# Designing an antibody against a TenpIN family toxin

The target is a TenpIN family toxin from an Actinobacillus type III toxin-antitoxin system.

Target sequence: MLVKILGCDFAIPLHSNIKKGFILGINQETGIKHGLDYLKAICITDKTKYIGDRYYLKERQEFNKINNAQKHIIQEFEKFVKKYIKAVQEQNENILRTNYRNTTLVYYHHLLGITTK

Starting antibody Fv, numbered sequentially along each chain: VH: EVQLQESGPSLVKPSQTLSLTCSVTGDSIARKLWSWIRKFPGNKLEYMGYITNLDVESYHPSLKSRISITRDTSKNQHYLQLSSVTTEDTATYYCANNNMKYWGEGTLVTVSA VL: DIVLTQSPATLSVTPGDSVSLSCRASQSVSDYLHWYQQKSHESPRLLIKYASTLESGIPSRFSGSGSGTDFTLSINSVETEDFGMYFCQQSKSFPWTFGGGTKLEIK

In silico complex, binder last:
Amino acid sequence: MLVKILGCDFAIPLHSNIKKGFILGINQETGIKHGLDYLKAICITDKTKYIGDRYYLKERQEFNKINNAQKHIIQEFEKFVKKYIKAVQEQNENILRTNYRNTTLVYYHHLLGITTK
Amino acid sequence: EVQLQESGPSLVKPSQTLSLTCSVTGDSIARKLWSWIRKFPGNKLEYMGYITNLDVESYHPSLKSRISITRDTSKNQHYLQLSSVTTEDTATYYCANNNMKYWGEGTLVTVSA
Amino acid sequence: DIVLTQSPATLSVTPGDSVSLSCRASQSVSDYLHWYQQKSHESPRLLIKYASTLESGIPSRFSGSGSGTDFTLSINSVETEDFGMYFCQQSKSFPWTFGGGTKLEIK
């Protein structure tokens, strides 16, 4: 899913076993969640290379869930990124270790306007 | 050279909203974080909050219910609104850039009936 | 909130003296401590960032030291233009806070 936040275009991948993101489904036997993985969002410079990546959304019900929730997902992801920026800016190591562990957002500090030492 | 200038009313009545403008020249606000700080009588400084170039806002917890910081990149300006003021909000108000190297001249705001 | 305690509250000196100003934090701020000067009717001026890094354009007679909870601003051979208020400020834990200040005045 492609999301624009103030001059940065993010692709939010569809993954199994997500820790943070928009949940499309939960395996009832294992508790494993799948959906849009906000922790693994990738900033893209060429939208045309990433547009049309619907390969994993073969089920009509999951496509309809994302399409119907598009505004909510955009708002939720924007909040997720803004909370990350705030946590980094304010050195909130607890939030960074618990909510943003191994996030790809660490590669985009220069694009996110984060003040560096 | 970066220059910041605060503007707005110098007298505000209790219960009203204090509204200040920070005008920035010599740099673009589109890529930077901007701060508001106030200095009370008796030389006490308080960091009020900031807004980033991505509209991430953070406010002092004691002000969180009454404060709003916004920006207008087309005017190269930042704005402070502080609602429901009391005489305890009487202070000199400063705007500053992200590392607080550049400060405005400050504007004294008196809250009095 | 992290409380920064500055001492002394007032320091009276003669130009040419060397002085040290203390800032103590209620908990560790690592090296996220900064020093400001404010003269009468002026805005604060950043002197030292990150405990010991001299800001561009600040005279070399100013220096900073310390980490964790104890920090010192030193002025070697005070000049007449140095009289005024000095504040420390921490940026380790939000809300960011200032010390109560030290007034440097002529004896």

Every structure and outcome here is a model's prediction, with no experiment behind it.

## 1. Light-chain S91T and W96Y

With light-chain S91T and W96Y, both in CDR-L3, predicted binding is improved over the starting design. Trp96 only grazes target Gln89, whereas Tyr96 hydrogen-bonds to both its side chain and its backbone. Thr91, like the serine, just brushes target Gln91. The tyrosine hydroxyl offers a plausible explanation, although the substitutions are not tested separately. This variant becomes the baseline, the design we build on and compare against.

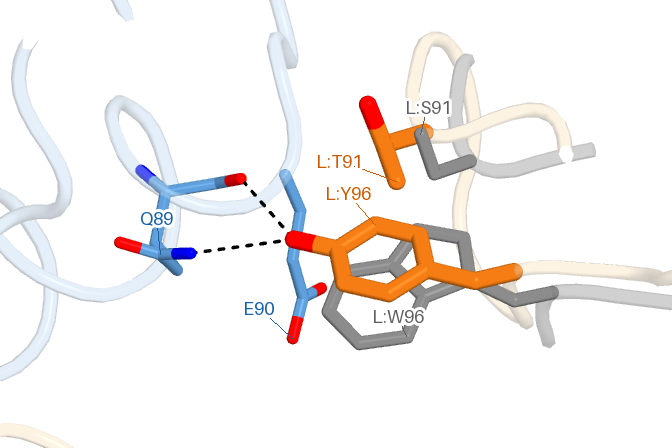
Light-chain W96Y and S91T near target Gln89 and Glu90, with old side chains in gray, new ones in orange and target residues in blue. Each close-up shows one of several predicted models, with close polar atoms joined by dashes; the text follows the consensus of the predictions, so the two can differ.

## 2. Heavy-chain L33Q and N53I, light-chain D31G

Next come heavy-chain L33Q and N53I with light-chain D31G, and predicted binding is greatly reduced. In the baseline, Leu33 rests against target Gln89, Asn53 hydrogen-bonds to the backbone of target Gly113, and Asp31 forms a salt bridge with target Lys117. The variant has no reliable pose, so we cannot tell which change matters. We keep the baseline.

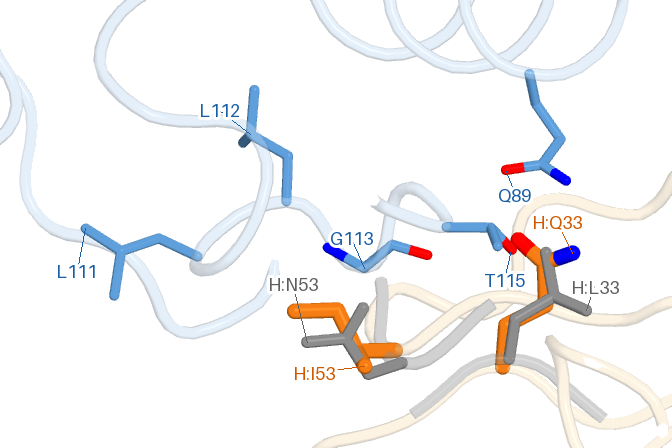
Heavy-chain N53I and L33Q near target Gln89, Leu112 and Gly113.

## 3. Light-chain K92N and F94W

The variant with light-chain K92N and F94W is predicted to bind far more weakly. Both positions lie in CDR-L3, where Lys92 skims target Glu90 and Gln91 and Phe94 lies against Glu90. The larger tryptophan ring may not fit there, but the model settles on no complex that could show this. Neither substitution is kept.

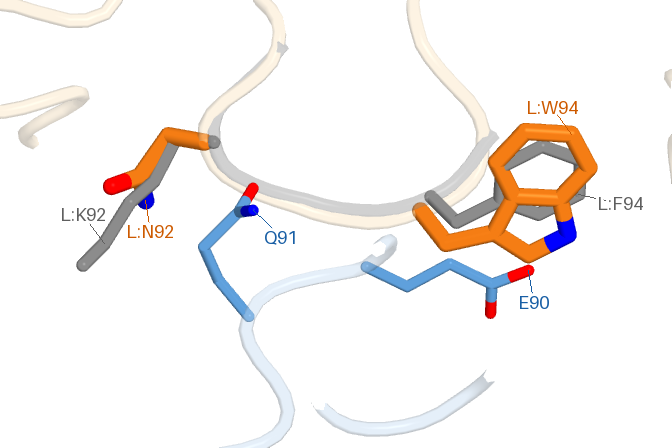
Light-chain K92N and F94W beside target Glu90 and Gln91.

## 4. Heavy-chain Y50D, light-chain F94H

Combining heavy-chain Y50D with light-chain F94H sharply reduces predicted binding. Tyr50, in CDR-H2, covers target Gln89 and Glu90 and hydrogen-bonds to the glutamate, which Phe94 also touches. Aspartate would bring a like charge toward Glu90, and histidine is smaller and more polar than phenylalanine. Either could explain why no dependable pose emerges, and the baseline stands.

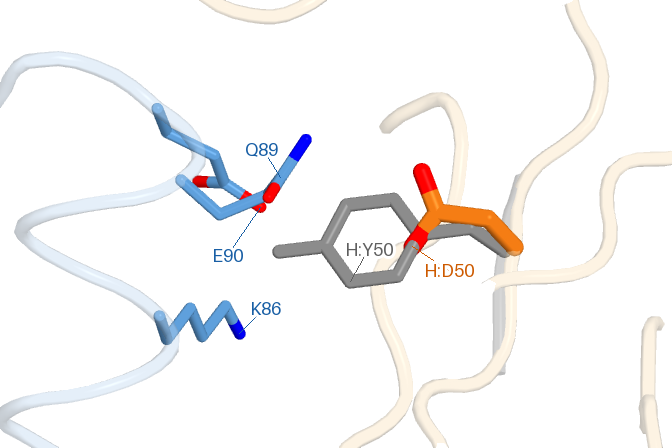
Heavy-chain Y50D with target Lys86, Gln89 and Glu90.

## 5. Heavy-chain L33T, light-chain Y50Q and T91D

For heavy-chain L33T with light-chain Y50Q and T91D, predicted binding is much reduced. The variant shortens the leucine against target Gln89, removes the ring against target Lys117, and adds a charge near target Gln91. Lost packing may contribute, but the placement of the antibody is too uncertain to say. We discard all three substitutions.

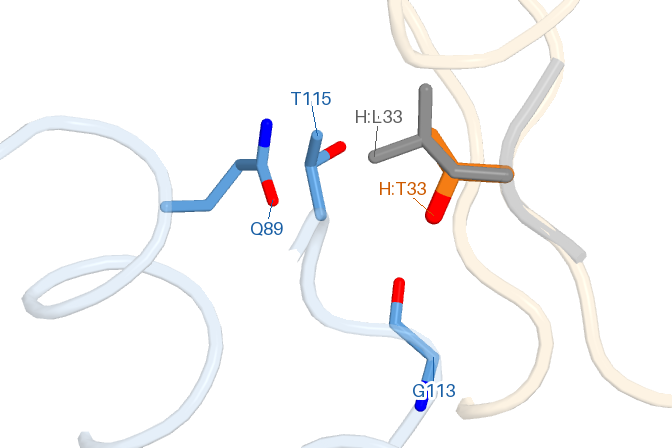
Heavy-chain L33T near target Gln89, Gly113 and Thr115.

## 6. Heavy-chain T52F and N53V, light-chain D31N

Heavy-chain T52F and N53V, together with light-chain D31N, give a variant predicted to bind more tightly. In CDR-H2, Thr52 hardly reaches target Ile85, while Phe52 nestles against Ile85, Gly113 and Ile114. Val53 gives up the asparagine's hydrogen bond to Gly113 and also leans on Ile85. Light-chain Asn31 loses the salt bridge to target Lys117.

Nearby, heavy-chain Arg31 gains hydrogen bonds to the backbone of target Leu6 and Leu111, and heavy-chain Leu54 trades target Leu112 for Lys82. My reading is that covering this nonpolar patch outweighs the lost polar contacts, though no single substitution can be credited. All three enter the baseline.

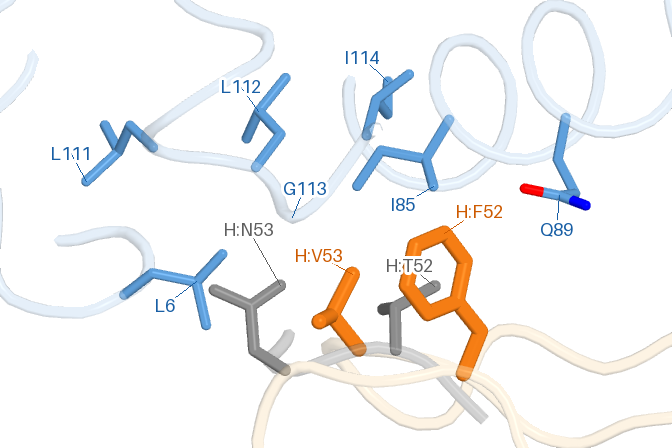
Heavy-chain T52F and N53V among target Leu6, Ile85, Gly113 and Ile114.

## 7. Heavy-chain V56Y and S58Q, light-chain Y96D

With heavy-chain V56Y and S58Q plus light-chain Y96D, predicted binding falls steeply. Val56 sits against Lys82, Ile85 and Lys86 on a target helix, and Ser58 hydrogen-bonds to target Lys86 and Glu90. Larger residues might crowd that helix, while Asp96 probably cannot reach target Gln89 as the tyrosine does. No trustworthy pose is available to check these ideas, and the baseline stays.

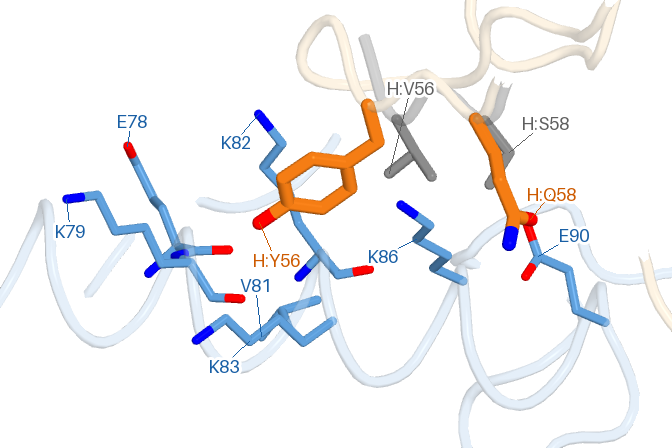
Heavy-chain V56Y and S58Q alongside target Lys82, Lys86 and Glu90.

## 8. Heavy-chain R31K, Y50R and S58D

The heavy-chain substitutions R31K, Y50R and S58D yield a variant predicted to bind much more weakly. Lysine lacks the branched hydrogen-bonding tip that Arg31 offers the target backbone. Arginine at 50 might seem a match for target Glu90, but it sacrifices the ring, and Asp58 puts a negative charge beside that same glutamate. The complex is poorly defined, so these remain possibilities, and we keep none of the changes.

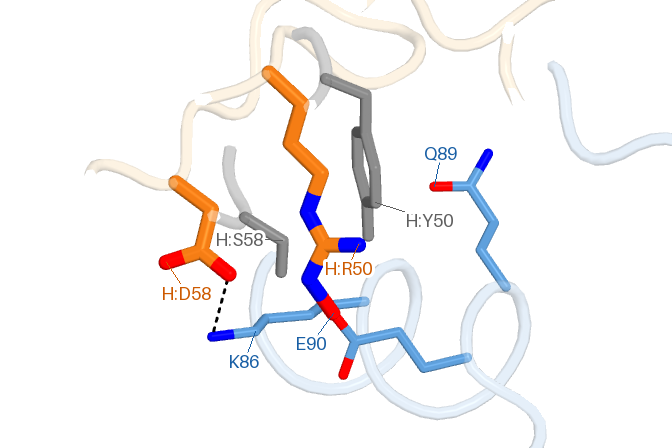
Heavy-chain Y50R and S58D facing target Lys86, Gln89 and Glu90.

## 9. Heavy-chain W34S, light-chain K92N

When heavy-chain W34S is paired with light-chain K92N, predicted binding is improved. Position 34, in CDR-H1, has no lasting target contact before or after, and Asn92 skims target Glu90 and Gln91 as the lysine does. Their own contacts therefore do not explain the gain.

Elsewhere, heavy-chain Val53 picks up target Leu6, the backbone of light-chain Thr91 hydrogen-bonds to target Gln91, and heavy-chain Arg31 lets go of target Leu111. The loops may have shifted a little. This is our new baseline, and its tolerance of K92N casts suspicion on F94W in variant 3.

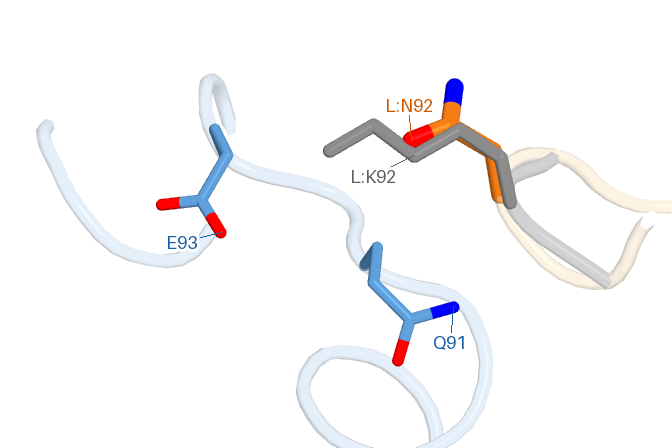
Light-chain K92N near target Gln91 and Glu93.

## 10. Heavy-chain F52Y, V53R and E57T

Predicted binding is reduced with heavy-chain F52Y, V53R and E57T. Tyr52 and Arg53 add hydrogen bonds to the backbone of target Gly113 and Leu111, respectively, and Thr57 preserves a main-chain bond to target Lys86. However, position 52 loses target Gln89 and Ile114, position 53 loses Ile85, and heavy-chain Arg31 releases Leu6. The new polar contacts apparently fail to repay those losses, so the baseline remains.

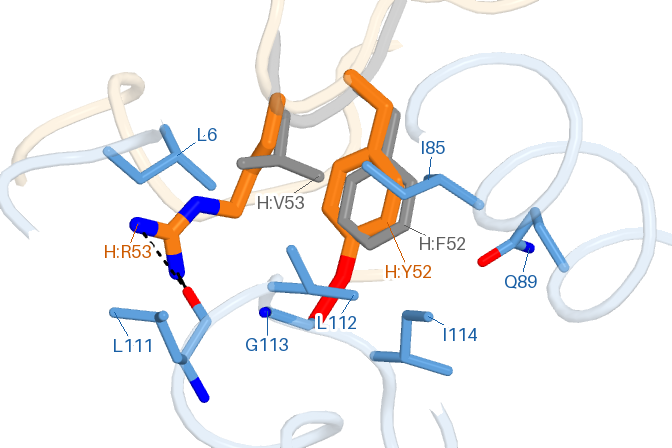
Heavy-chain F52Y and V53R with target Ile85, Leu111, Gly113 and Ile114.

## 11. Light-chain Y50E and N92D

Light-chain Y50E and N92D make a variant predicted to bind more weakly. Tyr50, in CDR-L2, lies along target Lys117, whereas Glu50 makes only glancing contact and forms no salt bridge. Asp92 stays at the fringe of target Glu90 and Gln91, where its charge may be unwelcome. Offering a lysine an opposite charge does not guarantee a pairing. We retain the baseline.

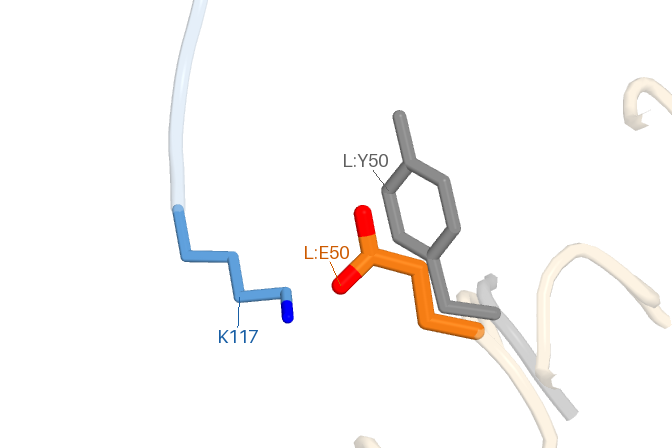
Light-chain Y50E beside target Lys117.

## 12. Heavy-chain L33F, light-chain F94R and Y96F

Introducing heavy-chain L33F with light-chain F94R and Y96F greatly reduces predicted binding. Around target Gln89, Phe33 adds bulk and Phe96 lacks the tyrosine's hydrogen-bonding hydroxyl. Arg94 replaces the ring against target Glu90. Any of these could disrupt the fit, and the model finds no convincing arrangement, so none is carried forward.

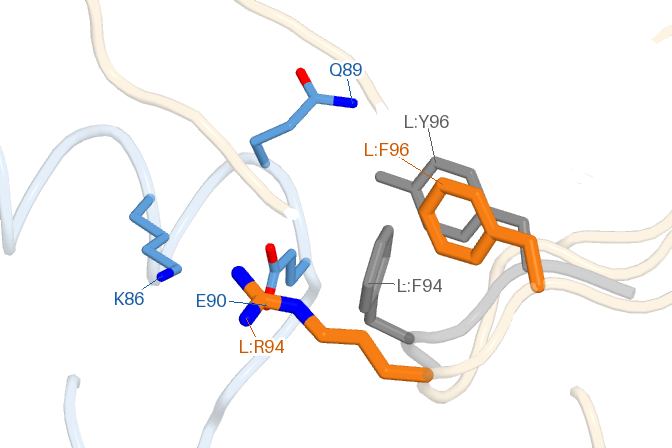
Light-chain F94R and Y96F near target Lys86, Gln89 and Glu90.

## 13. Heavy-chain Y50K, light-chain N92D

The variant carrying heavy-chain Y50K and light-chain N92D is predicted to bind far more weakly. It has no reliable pose, whereas variant 11, which also contains N92D, keeps one. That points toward the loss of heavy-chain Tyr50, whose ring and hydroxyl seem to suit target Gln89 and Glu90 better than a flexible, charged chain. The baseline holds.

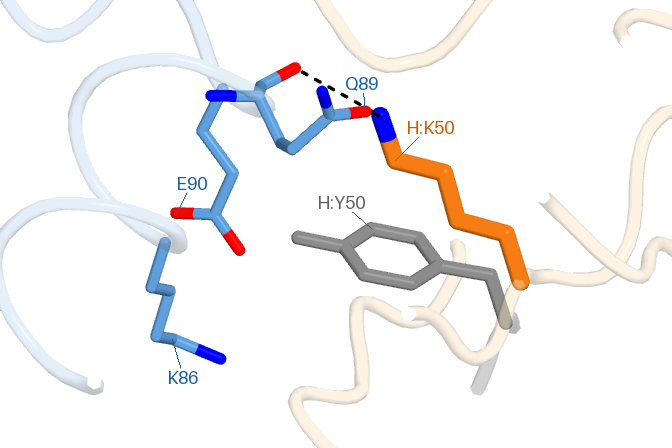
Heavy-chain Y50K with target Lys86, Gln89 and Glu90.

## 14. Heavy-chain R31T and F52D

With heavy-chain R31T and F52D, predicted binding is strongly reduced. The antibody is modelled in a different pose, with Thr31 grazing target Glu29 and Thr30, and Asp52 against target Gly31. Gone are the arginine's bond to target Leu6 and the ring's contacts around Ile85. A charged aspartate is probably ill suited to that nonpolar patch. We drop both substitutions.

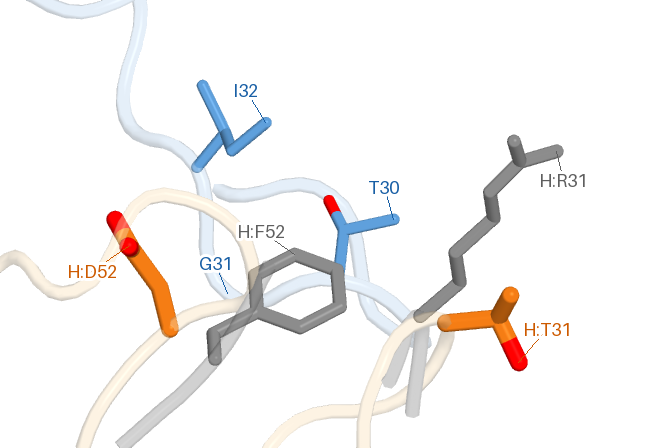
Heavy-chain F52D and R31T with target Thr30, Gly31 and Ile32.

## 15. Heavy-chain R31H and V56Y, light-chain N92Y

Heavy-chain R31H and V56Y, combined with light-chain N92Y, greatly weaken predicted binding. Histidine lacks the reach of Arg31 toward target Leu6, and Tyr92 adds bulk near target Glu90 and Gln91. As in variant 7, V56Y comes with an unresolved pose, which suggests limited room against target Lys82, Ile85 and Lys86 without proving it. The baseline is kept.

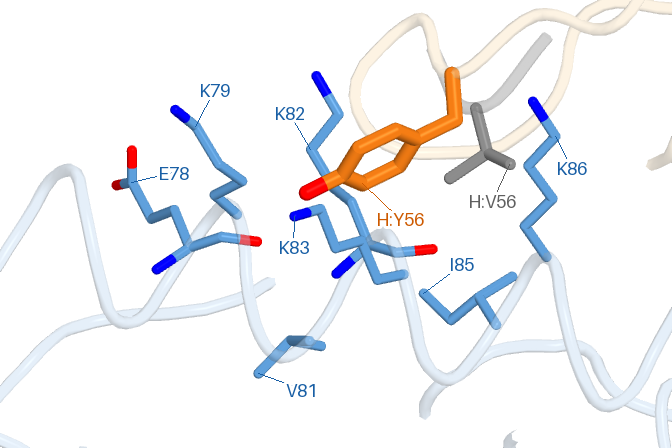
Heavy-chain V56Y next to target Lys82, Ile85 and Lys86.

## 16. Heavy-chain R31S and F52Y

For heavy-chain R31S and F52Y, predicted binding is reduced. Ser31 cannot keep the arginine's bond to target Leu6 and merely brushes Gly113, while heavy-chain Val53 also loses Leu6. Tyr52 again hydrogen-bonds to the Gly113 backbone and again loses Ile114. Variant 10 likewise lacks both the Leu6 bond and the Ile114 contact, so either loss could matter. We stay with the baseline.

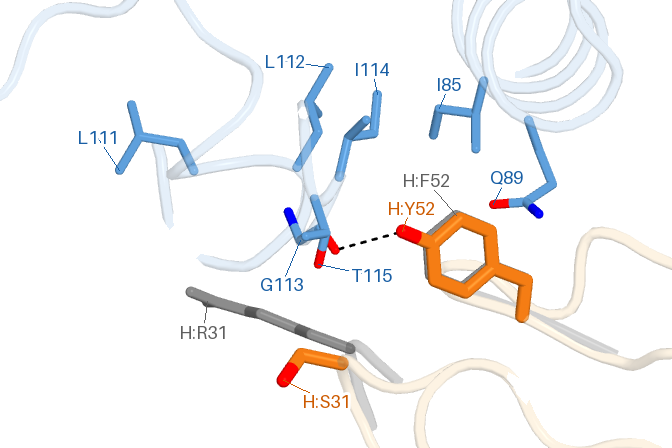
Heavy-chain F52Y and R31S near target Ile85, Gly113 and Ile114.

## 17. Heavy-chain F52I, light-chain T91Y

Pairing heavy-chain F52I with light-chain T91Y gives a variant predicted to bind more weakly. Ile52 only skims target Ile85, Gln89 and Gly113, suggesting that this site needs a broad ring as well as nonpolar character. Light-chain Tyr91 loses the main-chain hydrogen bond to target Gln91, and heavy-chain Glu57 loses its own to target Lys86. Neither substitution is adopted.

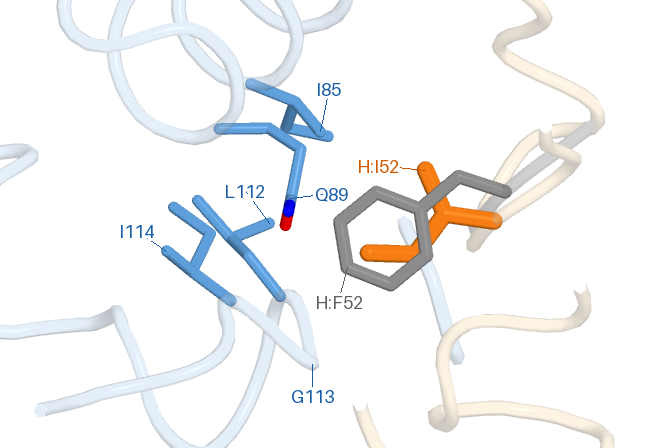
Heavy-chain F52I among target Ile85, Gln89, Gly113 and Ile114.

## 18. Heavy-chain L33S and D55S

Under heavy-chain L33S and D55S, predicted binding is greatly reduced. Ser33 scarcely reaches target Gln89, and Ser55 gains only a faint contact with target Lys82. Although heavy-chain Arg31 regains its bond to target Leu111, heavy-chain Tyr50 loses Gln89, heavy-chain Val53 loses Leu112, and light-chain Thr91 loses its bond to Gln91. Leu33 may therefore help seat its neighbours, though D55S could contribute. The baseline stands.

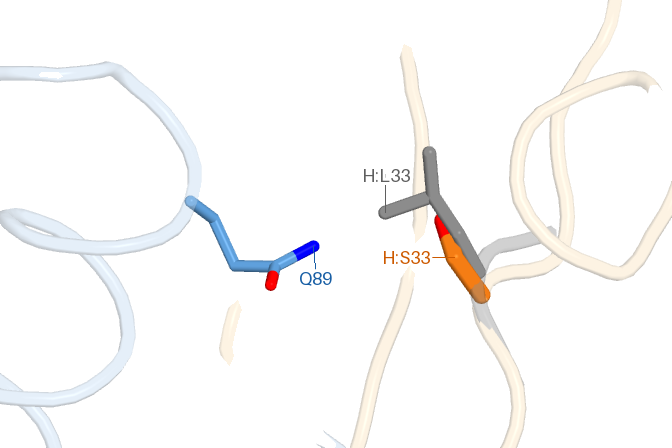
Heavy-chain L33S beside target Gln89.

## What this target wants from a binder

The best design is variant 9, which carries heavy-chain W34S, T52F and N53V and light-chain D31N, S91T, K92N and W96Y. It is predicted to bind much more tightly than the starting antibody, with moderate confidence in the interface.

Final sequence: VH: EVQLQESGPSLVKPSQTLSLTCSVTGDSIARKLSSWIRKFPGNKLEYMGYIFVLDVESYHPSLKSRISITRDTSKNQHYLQLSSVTTEDTATYYCANNNMKYWGEGTLVTVSA VL: DIVLTQSPATLSVTPGDSVSLSCRASQSVSNYLHWYQQKSHESPRLLIKYASTLESGIPSRFSGSGSGTDFTLSINSVETEDFGMYFCQQTNSFPYTFGGGTKLEIK

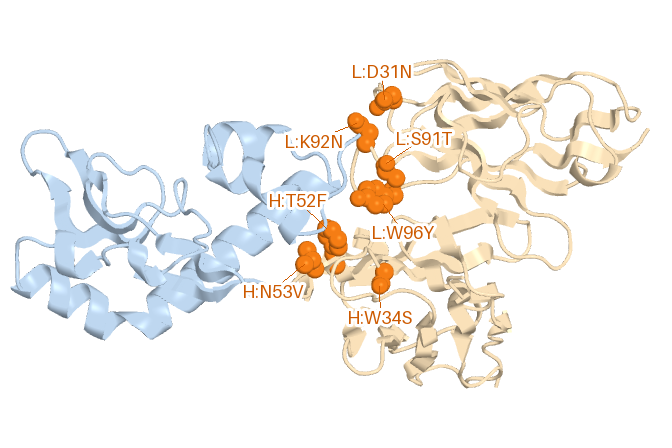
The final complex, with the target in pale blue, the antibody in pale orange and the side chains changed from the start as orange spheres.

The predictions favor nonpolar CDR-H2 residues over the patch formed by target Leu6, Ile85, Leu112, Gly113 and Ile114. That means a phenylalanine ring at heavy-chain 52, flanked by Val53 and Leu54, with compact Val56 against the helix and long Arg31 reaching the target's Leu6 backbone.

Around target Gln89 and Glu90, they favor packing from heavy-chain Leu33 and light-chain Phe94, with hydroxyl-bearing partners at heavy-chain Tyr50 and Ser58 and light-chain Tyr96. At the edges, light-chain Tyr32 and Thr91 meet target Gln91, and light-chain Tyr50 lies against target Lys117.

Because every variant combines substitutions, the cautions are inferences. The predictions argue against swapping interface rings for charges, even apparently complementary ones, against enlarging heavy-chain 56, against replacing heavy-chain Leu33 or shortening Arg31, and against buying a hydrogen bond at the cost of close nonpolar packing.